# Designing a nanobody against a Bacteroidota acylphosphatase

Our target is an acylphosphatase from Bacteroidota, possibly a single domain of the full protein. The site spans two helical stretches, along with neighboring loops.

Target sequence: MKAVKISVRGKVQGVFFRASAKHQAKSLSLVGWCRNEADGSVLINIEGKEQDVNDFIDWCSLGPELSKVEEVMVELIPVTQGFEDFEIRR

Starting nanobody: QVQLVETGGGSVQAGDSLTLSCAASERLNSKFLLGWYRQVPGKEREPVAALDGLDGSTNYADSVEGRFTISRDNAKNTMYLRMSSLKPEDTAVYYCAAKELIGPIRYITYWGQGTQVTVSS

Numbering runs sequentially along each chain, without an antibody scheme. All the structures and binding effects we discuss are computed, and none is measured in a laboratory.

At the outset, the nanobody's CDR1 and CDR2 face the target helix running through Ala19 to Lys26. CDR3 reaches across to target Trp59 and Glu65, while the framework meets the loop around target Phe16. We compare each variant with the working design, the best one so far.

## Asparagine in place of Lys31

With this CDR1 substitution, predicted binding is essentially unchanged. Both residues hydrogen-bond to target His23 through their backbone, which probably explains why the side chain matters little. We keep lysine.

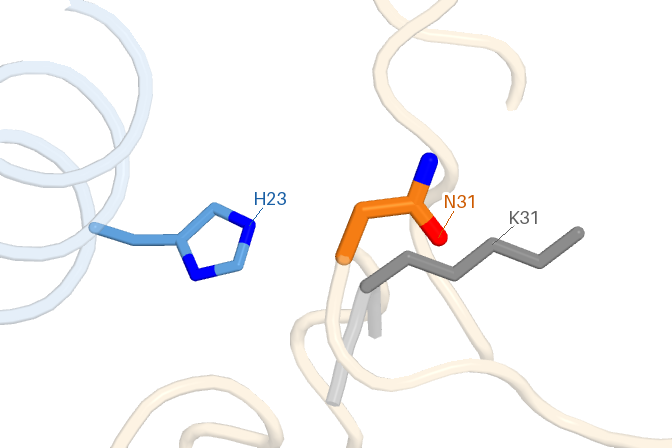
Asparagine in place of Lys31 near target His23, with the old side chain gray, the new one orange and target residues blue. Each close-up shows one of several predicted models, with close polar atoms joined by dashes; only those that persist from model to model count as bonds in the text.

## Asparagine in place of Leu33

Further along CDR1, asparagine is predicted to be severely damaging. Leucine rests against target Ser20 and His23, whereas the variant has no reliable docking arrangement. A polar amide may be a poor replacement for that hydrophobic surface.

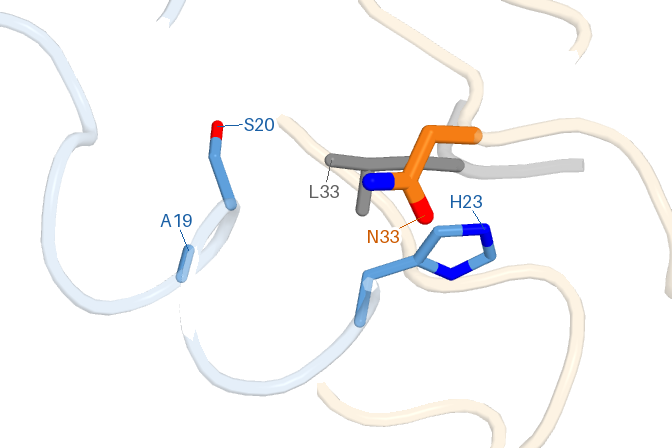
Asparagine in place of Leu33, with target Ala19, Ser20 and His23.

## Asparagine in place of Asp52

This CDR2 substitution improves predicted binding and enters the working design. Asparagine still lies against target His23, although it gives up aspartate's hydrogen bond to that residue and its salt bridge with target Lys22. Meanwhile, binder Tyr107 gains a hydrogen bond to His23. Burying a neutral amide may cost less than burying a charge, but the contacts alone do not settle the reason.

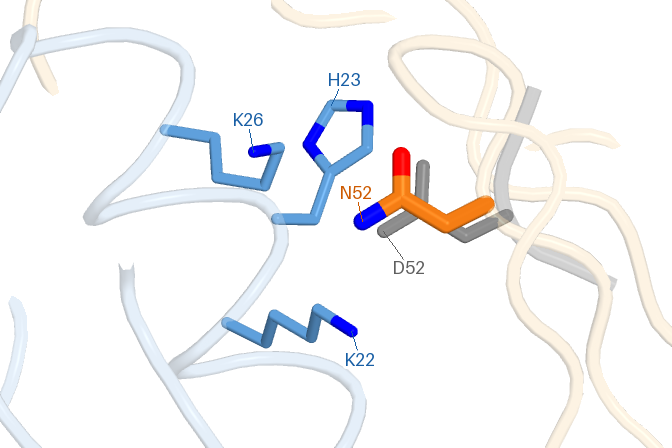
Asparagine in place of Asp52, with target Lys22, His23 and Lys26.

## Arginine in place of Asn52

With arginine at the same position, predicted affinity decreases sharply. Asparagine fits against target His23, but the variant cannot be placed with confidence. A long, positive side chain plausibly crowds the helix and repels target Lys22 and Lys26. Asparagine stays.

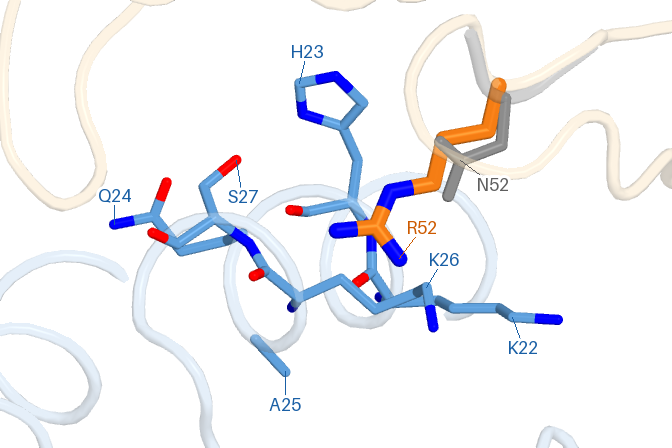
Arginine in place of Asn52, overlaid on the earlier pose, with target Lys22 through Ser27.

## Leucine in place of Thr109

The predicted effect of this CDR3 substitution is strongly negative. Threonine hydrogen-bonds to target Glu65, while leucine can only lean against it, and binder Tyr107 also loses its hold on target His23. The glutamate seems to need a polar partner here.

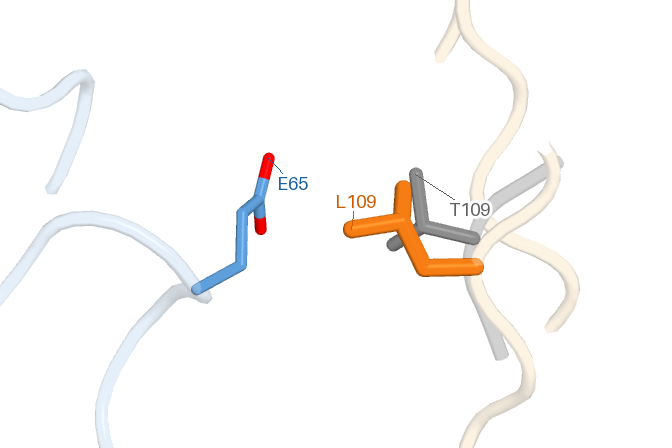
Leucine in place of Thr109, with target Glu65.

## Aspartate in place of Ala50

Aspartate at this CDR2 position is predicted to destabilize the complex greatly. Like alanine, it contacts target Phe16, but binder Asn59 comes away from target Ala19. The likely cost is pressing a water-loving carboxylate against a nonpolar ring.

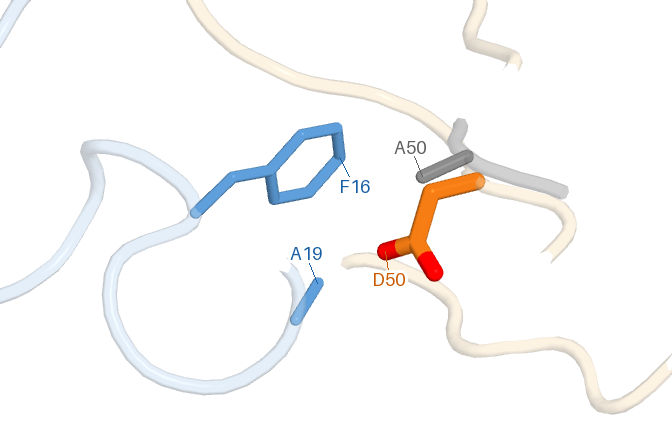
Aspartate in place of Ala50, with target Phe16 and Ala19.

## Phenylalanine in place of Tyr107

Predicted binding is greatly reduced by this CDR3 substitution. Tyrosine lies against target His23 and Trp59 and hydrogen-bonds to His23 and Gln24. Phenylalanine keeps only the Trp59 contact. Since the two differ by just a hydroxyl, that group appears to help anchor the loop.

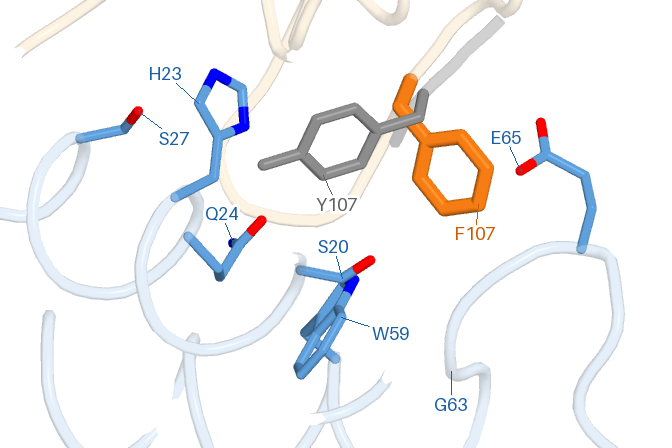
Phenylalanine in place of Tyr107, with target residues including His23, Gln24 and Trp59.

## Serine in place of Asp55

Back in CDR2, serine is predicted to be highly damaging. The binder's aspartate forms salt bridges with target Lys22 and Lys26, and without it no dependable pose emerges. Those attractions seem to outweigh its closeness to the like-charged target Asp85.

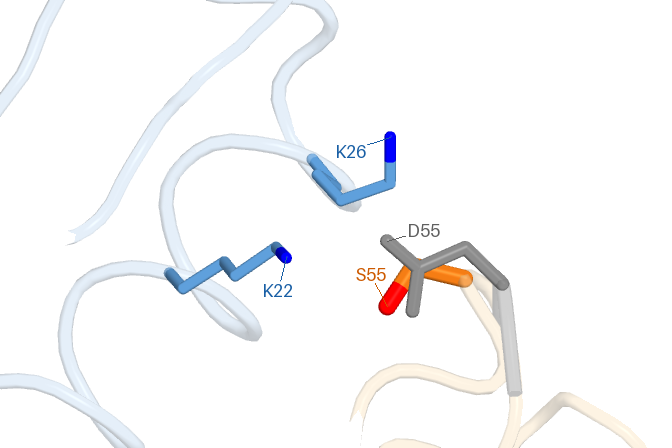
Serine in place of binder Asp55, overlaid on the earlier pose, with target Lys22 and Lys26.

## Leucine in place of Phe32

Predicted affinity decreases with this CDR1 substitution. Either side chain only grazes target His23, so direct contacts offer little explanation. Phenylalanine may help shape its own loop, and we retain it.

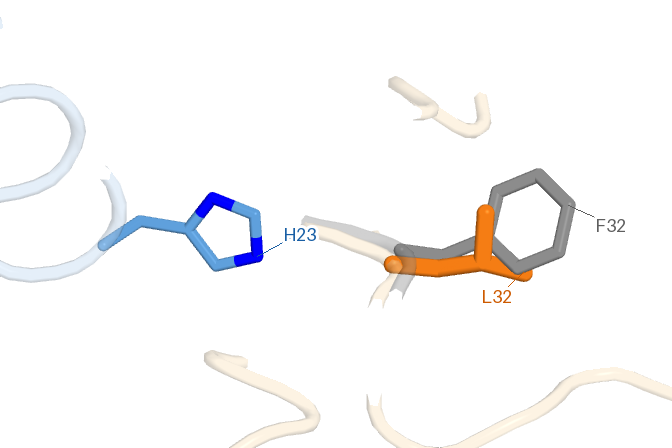
Leucine in place of Phe32, with target His23.

## Leucine in place of Tyr107

Returning to this CDR3 position with leucine, we find a large negative predicted effect. Tyrosine bridges target His23, Gln24 and Trp59, while the variant has no trustworthy placement. Together with phenylalanine's result, this suggests that hydrophobicity alone is insufficient here.

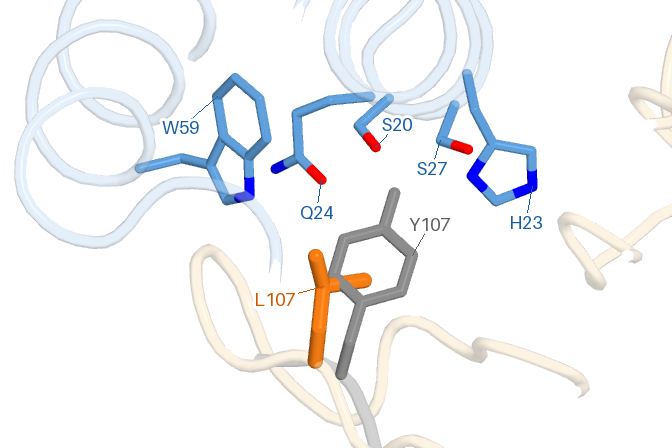
Leucine in place of Tyr107, with target Ser20, His23, Gln24, Ser27 and Trp59.

## Leucine in place of Ile105

This CDR3 substitution is predicted to destabilize the complex severely. Isoleucine nestles among target Asp55, Asp58, Trp59 and Leu62, yet its isomer yields no convincing pose. Shape may be the issue, because isoleucine branches closer to the backbone.

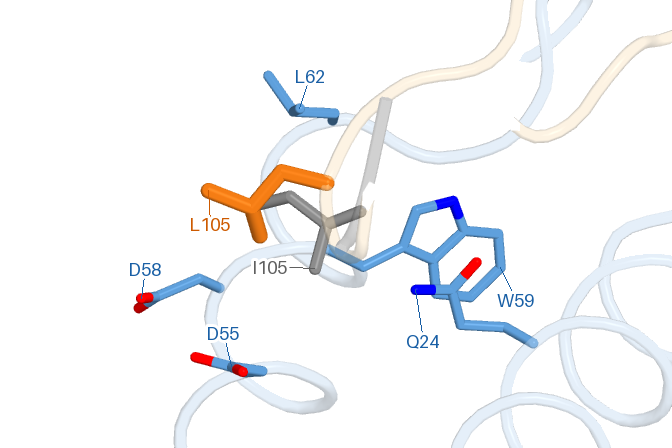
Leucine in place of Ile105, with target Gln24, Asp55, Asp58, Trp59 and Leu62.

## Phenylalanine in place of Leu33

In CDR1, phenylalanine is predicted to be advantageous, and it joins Asn52 in the working design. It keeps leucine's contacts with target Ser20 and His23 and extends to Ala19. The broader ring probably covers the helix more fully. Binder Asp55 also no longer sits close to target Asp85.

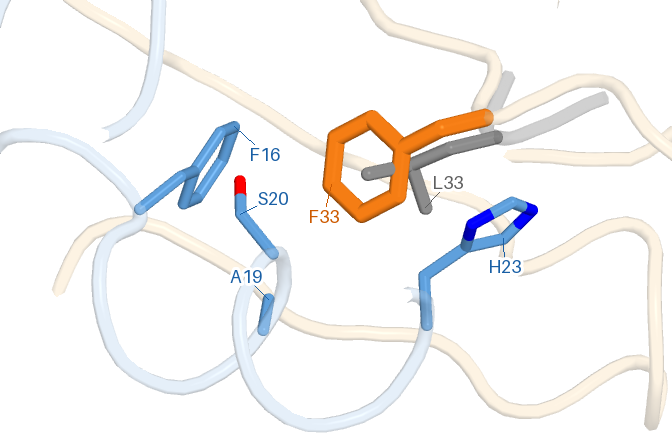
Phenylalanine in place of Leu33, with target Phe16, Ala19, Ser20 and His23.

## Glutamate in place of Leu54

Predicted binding is much reduced by this CDR2 substitution. Leucine lies across target His23, Lys26 and Ser27, whereas glutamate hardly reaches them and forms no salt bridge with the lysine. Nonpolar coverage appears more useful here than a complementary charge.

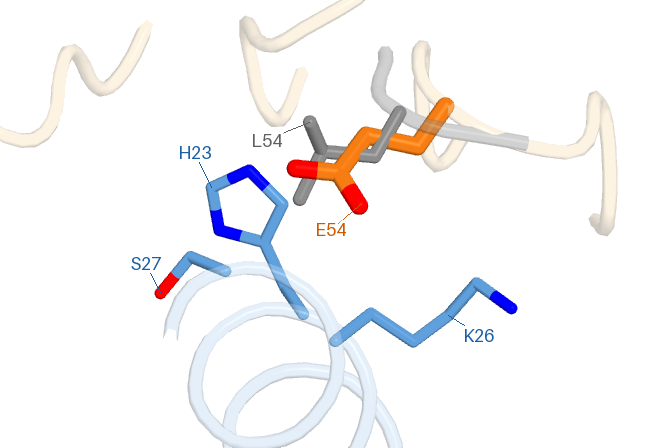
Glutamate in place of Leu54, with target His23, Lys26 and Ser27.

## Threonine in place of Ile105

With threonine in this CDR3 position, the predicted effect is negative. It keeps contact with target Asp55 and Asp58 but loses isoleucine's contacts with Gln24 and Trp59. Considering leucine too, we infer that the position benefits from both early branching and hydrophobic reach.

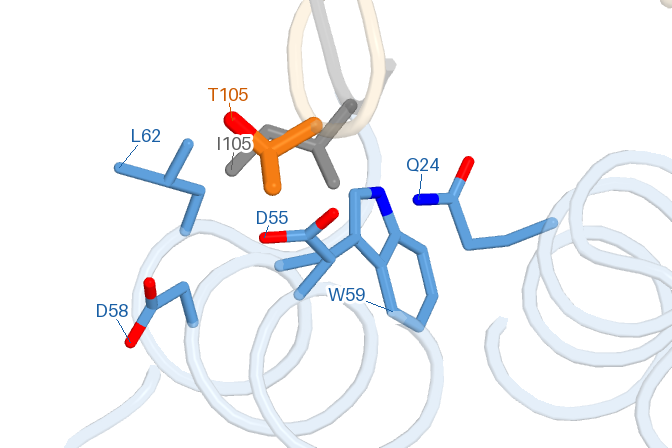
Threonine in place of Ile105, with target Gln24, Asp55, Asp58, Trp59 and Leu62.

## Threonine in place of Phe33

Predicted affinity decreases steeply with threonine in CDR1. Phenylalanine covers target Ala19, Ser20 and His23, while the variant finds no credible binding mode. Both small polar residues tried here fare poorly, which points to a need for nonpolar bulk.

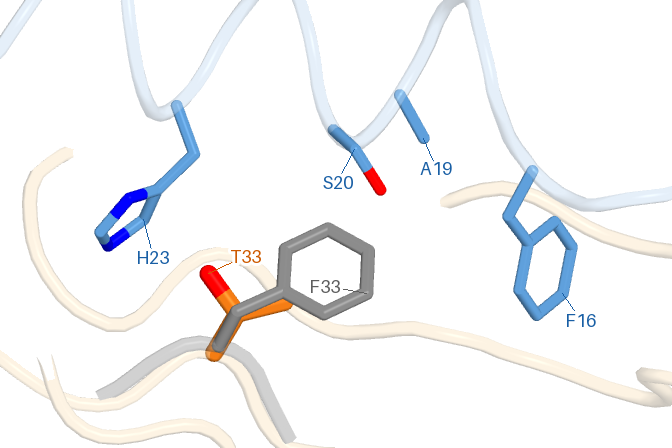
Threonine in place of Phe33, overlaid on the earlier pose, with target Phe16, Ala19, Ser20 and His23.

## Arginine in place of Lys99

This CDR3 substitution is predicted to stabilize the complex, and we carry it forward. In the working design, lysine only brushes target Ser20, Pro64 and Glu65. Arginine hydrogen-bonds to Ser20 and forms a salt bridge with Glu65, probably because its longer, forked end can span helix and loop. Binder Tyr107 also trades its hydrogen bond to target His23 for one to the Gly63 backbone.

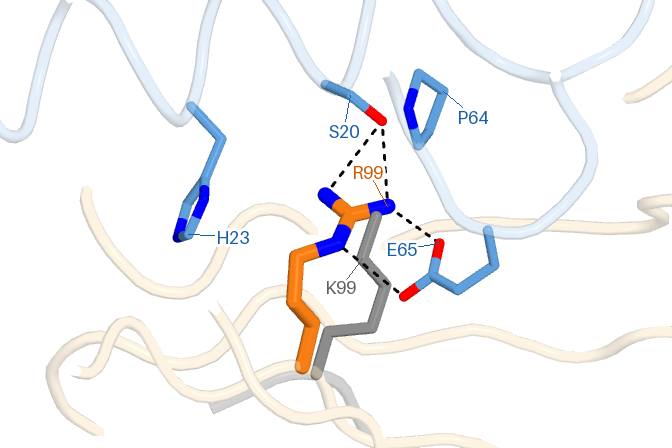
Arginine in place of Lys99, with target Ser20, His23, Pro64 and Glu65.

## The resulting design

The best design overall combines Phe33, Asn52 and Arg99. Its predicted binding is greatly improved over the start, and its interface is modelled with confidence.

Final nanobody: QVQLVETGGGSVQAGDSLTLSCAASERLNSKFFLGWYRQVPGKEREPVAALNGLDGSTNYADSVEGRFTISRDNAKNTMYLRMSSLKPEDTAVYYCAARELIGPIRYITYWGQGTQVTVSS

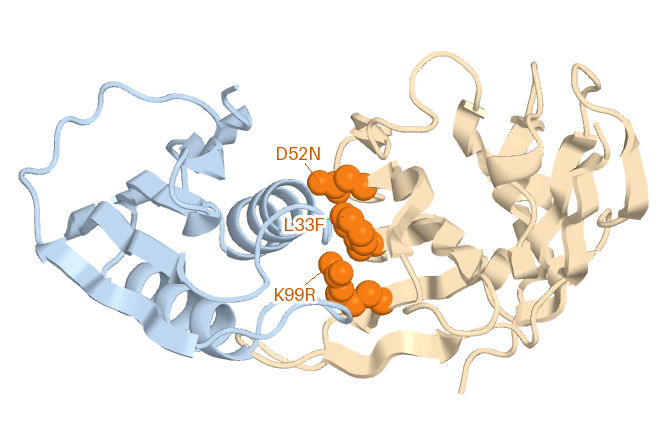
The final complex, with the target pale blue, the binder pale orange and the side chains that differ from the start as orange spheres.

## What this target wants

Along the helix bearing target His23, the predictions favor nonpolar coverage, with phenylalanine at binder position 33 and leucine at 54. Between them, position 52 does best with compact, neutral asparagine. Target Lys22 and Lys26 suit the aspartate at binder position 55, while target Phe16 suits the small, uncharged alanine at 50.

In CDR3, the predictions favor isoleucine at 105 and tyrosine, hydroxyl included, at 107, both against target Trp59. Target Glu65 is best served by arginine at binder position 99 and a hydrogen-bonding threonine at 109. Binder position 31 appears permissive because it acts through its backbone, whereas neighboring 32 prefers phenylalanine to leucine.

The predictions argue against small polar residues at binder position 33, acids at 50 or 54, arginine at 52, and removing the charge at 55 or the hydroxyls at 107 and 109. Even conservative substitutions deserve caution, since at 105 a change of shape alone is predicted to be very costly.